A minibinder against an Adlercreutzia Panacea domain-containing protein

The starting design is a helical minibinder of 69 residues that lies against its target, a Panacea domain-containing protein from Adlercreutzia, through its third and fourth helices. Every complex here is a computed model, and every binding outcome is a prediction drawn from those models.

Target sequence: MANIFDVAEFILNDLDTSSTMKLQKIIFYSHAYHLVHYGSPLVNSRVEAWANGPVFPELFSKHRHSFVVAHGHFAPYAPGEKLTTSEVVSIRRALQAFRSKTGSELSELTHSEVPWVKAREGLSPSARSHNEITNAAIRSFYAVGTGANPLFAAR

Starting binder: MTDEEIYQALKRHLKRLGKFSEEENEYLLELLKTNPPKMLQILIEAAYKTDSKDLKKEFAKIFEAVFAR

Here is the predicted structure of the unmutated complex.
């Protein structure tokens, strides 16, 4: 299990810069991949179903005033611990699937997926919410593979 | 910020930016309701169309307010 700021810095080392929306979604999908393929969480951070898709509020607290962040932005908050092989594989798979996508495209993808949809059930599209997307809900949905998400292709 | 405050601020800042047609500005204002993720992406682009530090800060306030919903 990794610290979310080390994960963010690992992703930014590969991307150089990212919109904060895209970064949040790549971490979310890396976390989902690790849950499905390795049976444990990538990060110990809480995930919430915000109007524009899944968000880690702990990460948001350190980028809230920024459109875009560059490699090094989270270094003051990162322990600097080496990521394990399974953690690196999970992040690289998410990057391979999504590096060419915008944060908007990734947000739209999450809006079509059960973990976010269920956590938002009964809310208007713009409603503020802190409802949790649980690790169990994430693992349950992405383990099946639906074909619409290139990271979690069917079969 | 309330949804109305966000709308009025964005309307003012897009006019001040002056890089989009009136029709394009109305479309962008509608995105607050219809497709907030796309509106967030466009706010990044709008902020890069100006050298005004003040205007960039105003767009950043809108971005945070919408992102945090």
């Amino acid at each position: 299990m990794a610290n979310i700021f080390d994960v963010a810095e690992f992703i930014l080392n590969d991307l150089d810069t990212s919109s904060t929306m895209k970064l949040q979604k790549i971490i979310f999908y890396s976390h989902a991949y690790h849950l499905v393929h390795y049976g444990s969480p990538l990060v110990n951070s809480r995930v919430e179903a915000w109007a524009n898709g899944p968000v880690f509020p702990e990460l948001f607290s350190k980028h809230r005033h920024s459109f875009v962040v560059a490699h090094g932005h989270f270094a003051p908050y990162a322990p600097g611990e080496k990521l394990t092989t399974s953690e690196v594989v999970s992040i690289r798979r998410a990057l391979q699937a999504f590096r060419s996508k915008t944060g908007s495209e990734l947000s739209e993808l999450t809006h079509s997926e059960v973990p976010w949809v269920k956590a938002r059930e009964g809310l208007s599209p713009s409603a503020r919410s802190h409802n949790e997307i649980t690790n169990a809900a994430i693992r349950s949905f992405y383990a099946v593979g639906t074909g619409a998400n290139p990271l979690f292709a069917a079969r | 910020m309330t949804d109305e405050e966000i709308y009025q601020a964005l309307k003012r800042h897009l006019k001040r930016l002056g890089k989009f047609s009136e029709e394009e500005n109305e479309y962008l204002l509608e995105l607050l309701k219809t497709n907030p993720p796309k509106m967030l992406q466009i706010l990044i682009e709008a902020a890069y169309k100006t050298d005004s530090k003040d205007l960039k800060k105003e767009f950043a306030k809108i971005f945070e307010a919408v992102f945090a919903r």

Both chains have a Phe67. The binder's sits in helix 4 and fills a pocket lined by target Thr20, Met21, Trp50, Val55, Phe60 and His63. The target's projects from a loop and is cradled by binder Ile44, Ala47, Ala60 and Phe63. On helix 3, Pro37 rests on target Asn52, Ser104 and Ser107, and Leu40 on Met21 and Asn52. Binder Glu64 pairs with target Arg64 and His65, while the backbone of Val66, Ala68 and Arg69 hydrogen-bonds to target Asn52, Arg128 and Ala51, respectively. Mutations are always in the binder, and each step is compared with the baseline, the best design up to that point.

The first step, Leu40→Asn + Ala47→Ser + Ala60→Asn + Phe63→Met, sharply weakens predicted affinity. No reliable pose emerges. Leu40 lay against target Met21 and Asn52, and the others surrounded target Phe67. Polar groups probably suit these greasy surfaces poorly, though the blame cannot be divided.

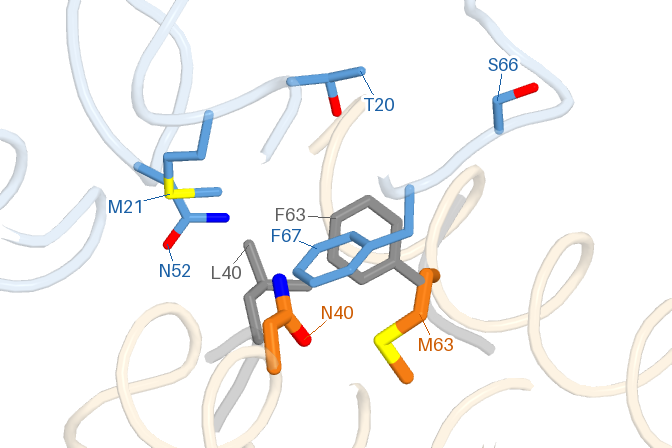
Leu40→Asn and Phe63→Met near target Met21, Asn52 and Phe67, with old side chains gray, new ones orange and target residues blue. In every panel, a dashed line is a polar contact in that particular model; the text counts only contacts that most of the models share.

Next to be modeled is Ala47→Val, which appears to enhance binding. Both residues touch target Phe67 from helix 3, and valine's extra methyl groups plausibly make a snugger cradle. Binder Phe67 also reaches target Gln24, while Leu40 and Ala60 loosen their contacts. Val47 joins the baseline.

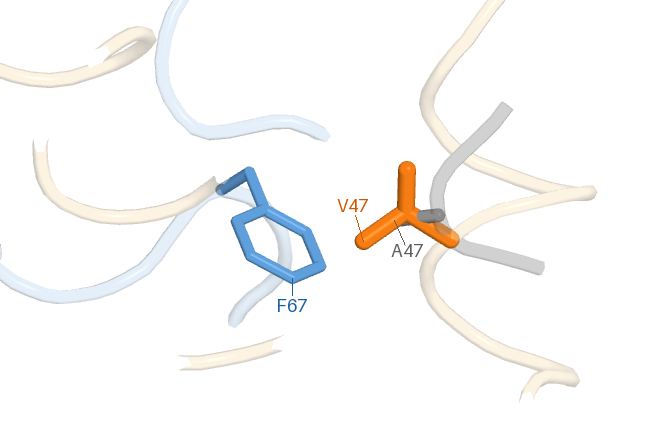
Ala47→Val beside target Phe67.

With Lys56→Ser, the binder is predicted to bind less tightly. Either side chain at this helix 4 position only grazes target Phe67. Binder Phe67 loses its contact with target Gln24, but the link to the mutation is unclear.

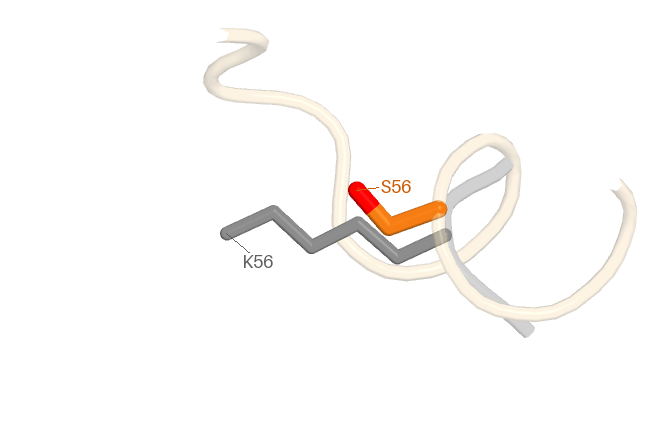
Lys56→Ser, with no target residue near enough to draw.

Leu40→Phe leaves predicted affinity about where it was. In this baseline the leucine only brushes target Met21, whereas the ring settles against it. The larger hydrophobe fits without evident benefit, so Leu40 stays.

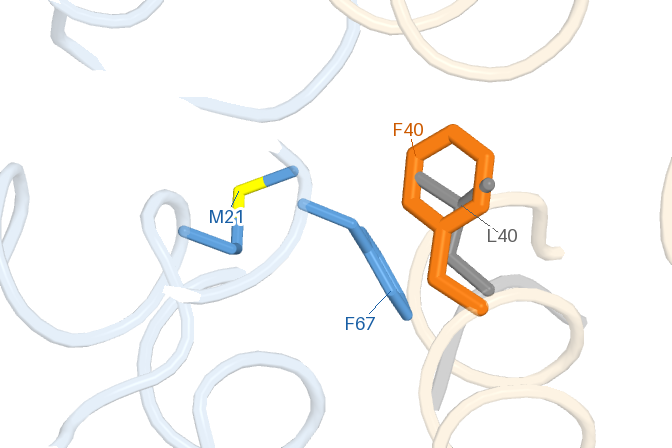
Leu40→Phe with target Met21 and Phe67.

Modeling Lys38→Ala + Lys56→Gln + Phe63→Tyr + Phe67→Leu suggests severely impaired binding. Positions 38 and 56 keep their modest contacts. Tyr63 stays on target Phe67 and adds hydrogen bonds to Thr20 and the Met21 backbone, but Leu67 reaches only Met21 and Phe60 in the target pocket. The underfilled pocket is the likeliest culprit, although this step does not isolate it.

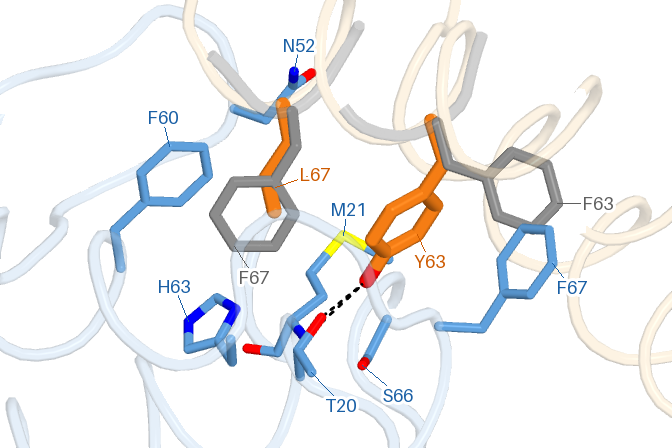
Phe67→Leu and Phe63→Tyr among target Thr20, Met21, Phe60, His63 and Phe67.

With Lys38→Phe, the modeled binder holds the target less tightly. This helix 3 residue hydrogen-bonds to target Ser104 through its backbone, before and after, so the contacts do not explain the loss.

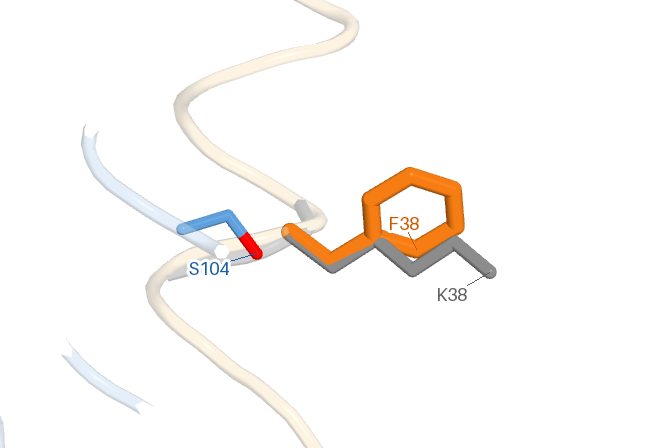
Lys38→Phe next to target Ser104.

Lys38→Glu + Gln41→His + Ala60→Ser + Phe67→Ile greatly weakens predicted affinity, and the binder's placement becomes uncertain. Lys38 and Gln41 had met the target around Thr102 and Ser104, and Ala60 had skimmed His65 and Phe67. A short, branched isoleucine is probably a poor substitute for the ring in the pocket, but the other mutations may contribute.

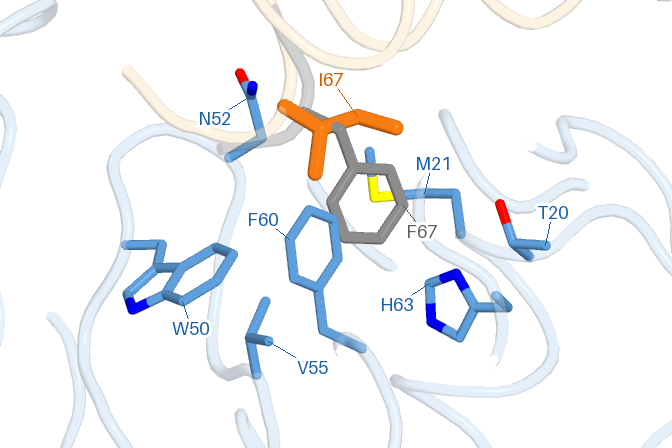
Phe67→Ile, overlaid on the baseline pose, amid target Met21, Trp50, Val55, Phe60 and His63.

The next model carries Tyr48→Val, and binding appears to improve. The tyrosine on helix 3 leaned on target Phe67, while the valine only just reaches target Val68. Less bulk may let the surfaces settle together, though the contacts show no clear gain. Val48 is carried forward.

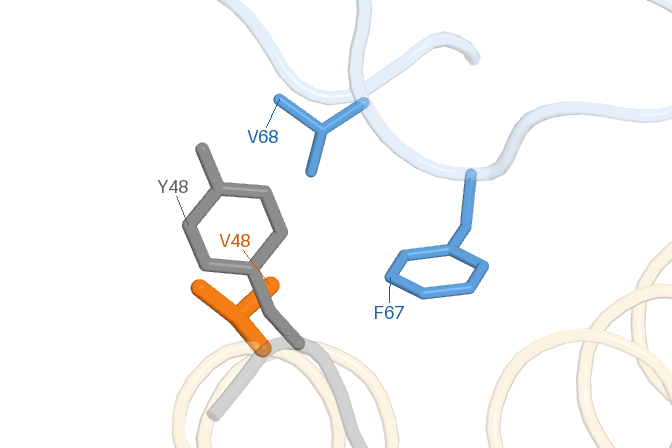
Tyr48→Val near target Phe67 and Val68.

With Val66→Trp, the binder is expected to bind far less tightly. The backbone hydrogen bond from this helix 4 position to target Asn52 persists, but the indole finds no packing partner on the target. It may simply lack room in this setting.

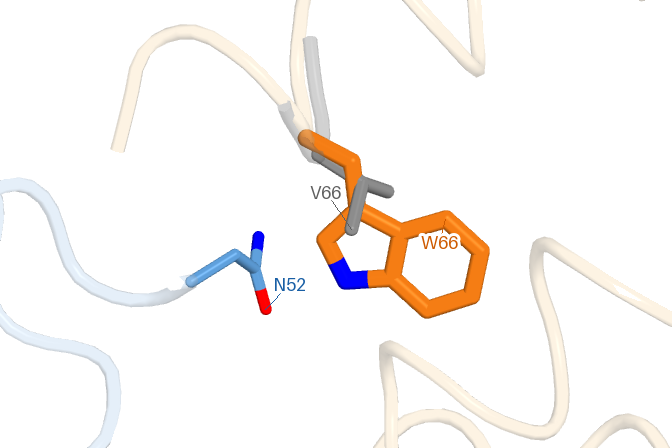
Val66→Trp beside target Asn52.

Met1→Val + Lys56→Leu + Phe63→Gly + Phe67→Gln lowers predicted affinity drastically and yields no dependable pose. Met1 and Lys56 had little or no contact with the target. Glycine, however, removes a ring from against target Phe67, and glutamine offers an amide to a largely hydrophobic pocket, so both interlocking contacts probably suffer.

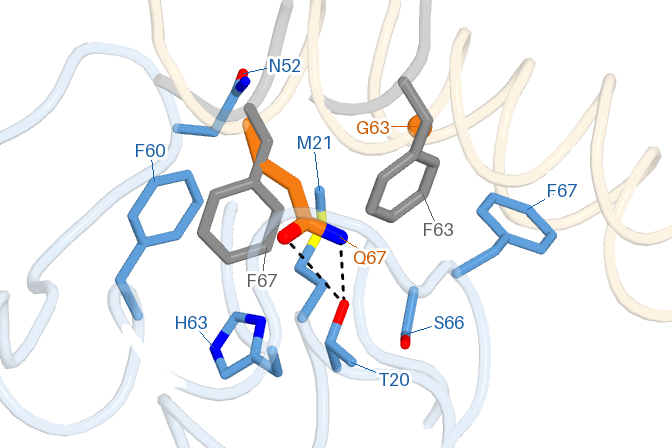
Phe67→Gln and Phe63→Gly with target Met21, Phe60, His63 and Phe67.

Phe67→Leu, now modeled alone, appears to impair binding. Leucine keeps target Met21 but gives up Thr20, Trp50, Val55, Phe60 and His63, and a new hydrogen bond from binder Gln41 to the target Ser104 backbone does not compensate. The pocket seems to need the reach and flat face of a ring as well as hydrophobicity.

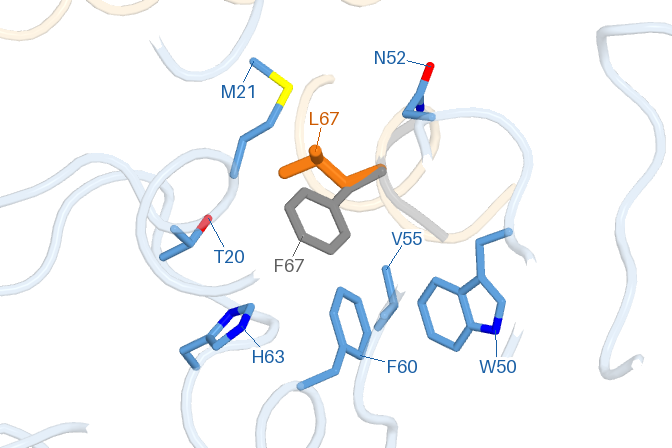
Phe67→Leu among target Thr20, Met21, Trp50, Val55, Phe60 and His63.

With Glu64→Asp, predicted binding is looser. The shorter acid on helix 4 keeps the salt bridge to target Arg64 and the hydrogen bond to His65, even adding packing on His65 and a bond to its backbone. Those contacts do not account for the decline, though a shorter reach could draw the helix slightly out of position.

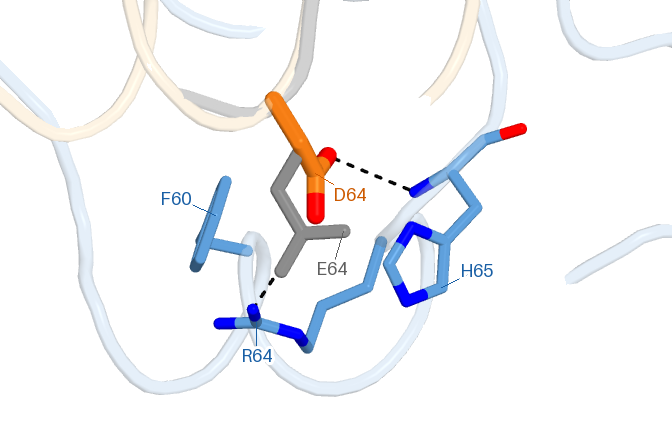
Glu64→Asp facing target Arg64 and His65.

Leu40→Trp + Phe63→Trp + Glu64→Asp + Arg69→Glu weakens computed affinity greatly, leaving no trustworthy pose. The indoles may crowd target Met21 and Phe67, and Asp64 was already unfavorable alone. Terminal Arg69 had lain against target Arg128 and bonded to the Ala51 backbone, but the effect of reversing its charge cannot be separated out.

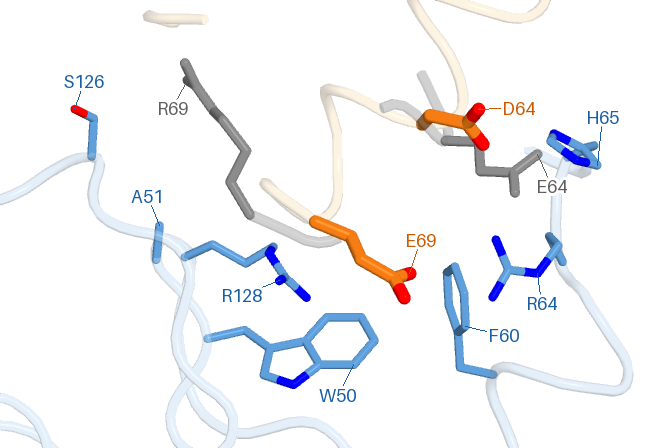
Arg69→Glu and Glu64→Asp near target Ala51, Arg64, His65 and Arg128.

In the model of Leu40→Ala, binding appears badly impaired. Alanine cannot reach target Met21 as leucine did. Binder Val66 also loses its bond to target Asn52, and binder Phe67 slips from Thr20 and Trp50 toward Asn52. Since phenylalanine was tolerated here, a sizable hydrophobe probably helps hold the end of helix 4 in place.

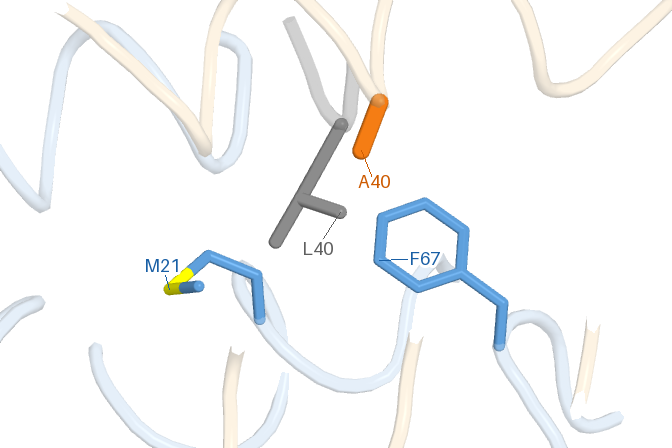
Leu40→Ala with target Met21 and Phe67.

With Ala68→Trp, the binder is predicted to bind much less tightly. Alanine rested on target Phe60, whereas tryptophan takes over the pocket that held binder Phe67, and the pose shifts. Phe67 now bonds to target Asn52 through its backbone, Pro37 leaves Asn52 and Ser107, and Gln41 leaves Thr102. Filling the pocket from the neighboring position seems to cost the seating of helix 3.

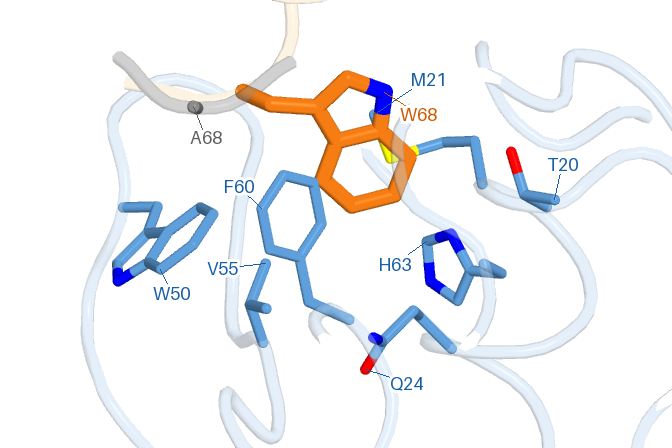
Ala68→Trp among target Thr20, Met21, Gln24, Trp50, Val55, Phe60 and His63.

Gln41→His + Val47→Leu + Ala65→Asp + Arg69→Trp sharply reduces predicted affinity, and the model cannot place the binder with confidence. Gln41 had packed on target Thr102 and Ser104 and bonded to the Gly103 backbone, while Ala65 and Arg69 lay by target Arg128. Leucine may overfill the space beside target Phe67, but no single cause stands out.

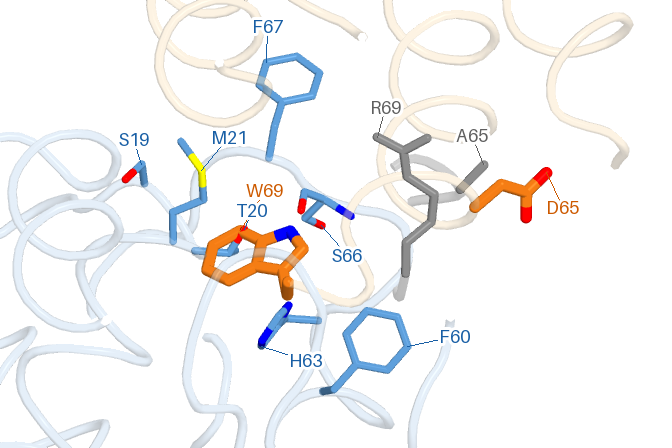
Arg69→Trp and Ala65→Asp, overlaid on the baseline pose, with target Thr20, Met21, Phe60 and His63.

Modeled together, Glu26→Lys + Pro37→Ala + Ser52→Asp + Val66→Trp appear to enhance binding. Binder positions 26 and 52 make no lasting contact with the target, before or after. Ala37 keeps target Ser104 but releases Asn52 and Ser107, and Trp66 now packs on Met21 and Asn52 while retaining its backbone bond. Elsewhere, binder Asp3 bonds to target Ser126 and Val48 packs on Val68, while Phe67 loses target Thr20 and Ala68 loses Phe60. Trp66 alone was strongly unfavorable, so context matters. Removing the proline may open room by Asn52 for the indole, though that pair is not tested separately. All four mutations enter the baseline.

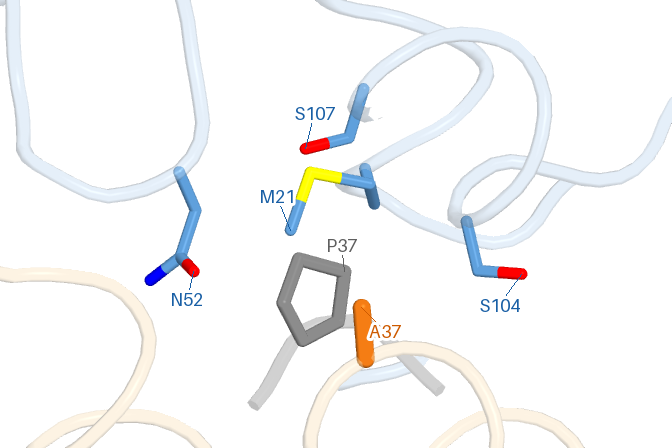
Pro37→Ala with target Met21, Asn52, Ser104 and Ser107.

With Asn35→Tyr + Ala37→Asn + Phe59→Leu + Trp66→Tyr, predicted binding is far weaker, and no credible pose remains. Asn35, in a binder loop, had hydrogen-bonded to target Glu108, and Phe59 had packed on target Phe67. Changing 37 and 66 may also spoil the fit around target Met21 and Asn52, but the contributions are entangled.

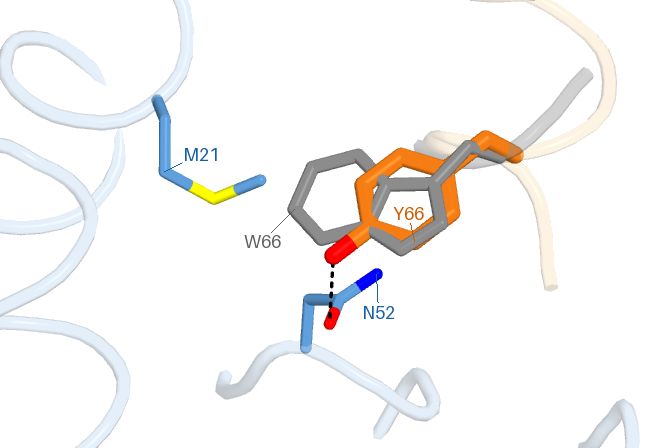
Trp66→Tyr beside target Met21 and Asn52.

Glu64→Gln weakens predicted affinity severely, again without a reliable pose. Glutamine has nearly the same shape and could still hydrogen-bond to target His65, but it cannot form the salt bridge with Arg64. Given the milder loss with aspartate, charge seems to matter most here and length second.

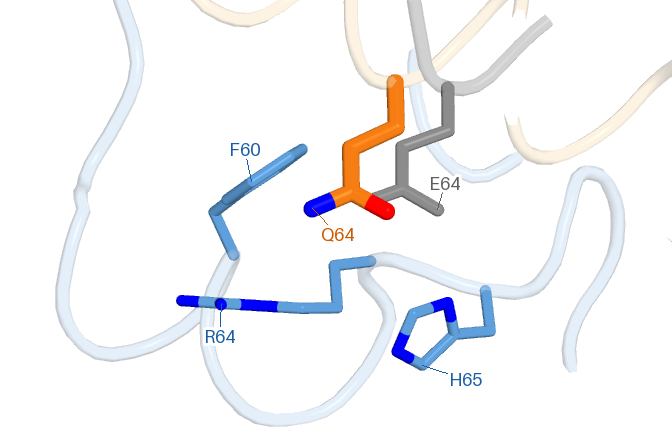
Glu64→Gln near target Phe60, Arg64 and His65.

The best design overall carries Glu26→Lys + Pro37→Ala + Ala47→Val + Tyr48→Val + Ser52→Asp + Val66→Trp. It is predicted to bind far better than the starting design, with a confidently modeled interface.

Final binder: MTDEEIYQALKRHLKRLGKFSEEENKYLLELLKTNPAKMLQILIEAVVKTDDKDLKKEFAKIFEAWFAR

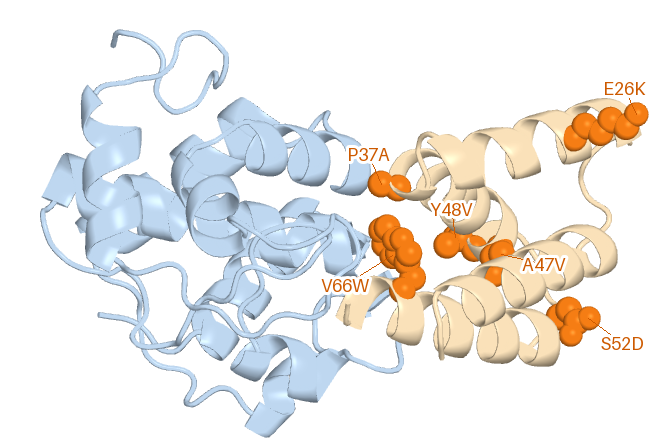
The whole final complex, with the target pale blue, the binder pale orange and side chains that differ from the start as orange spheres.

For this target, the predictions favor two interlocking aromatic contacts with a salt bridge alongside. Binder position 67 should place a phenylalanine among target Met21, Trp50, Val55, Phe60 and His63. Target Phe67, in turn, wants a hydrophobic cradle, supplied by binder Ile44, Phe59, Ala60 and Phe63, with compact valines at 47 and 48. Position 64 does best as glutamate, facing target Arg64 and His65. Leucine or phenylalanine suits position 40, and lysine is preferred to the single replacements tried at 38 and 56, for unclear reasons. Tryptophan at 66 can cover target Met21 and Asn52, but is favored only with its companion mutations, Ala37 being the most plausible partner. The binder's C-terminal backbone should stay within bonding reach of target Ala51, Asn52 and Arg128.

The models argue against a smaller, nonaromatic residue at 67, a neutral or shortened one at 64, alanine at 40, and a bulky ring at 68 that competes for the pocket. Added contacts are no guarantee of tighter predicted binding, and a side chain that fails alone may fit once the residues around it change.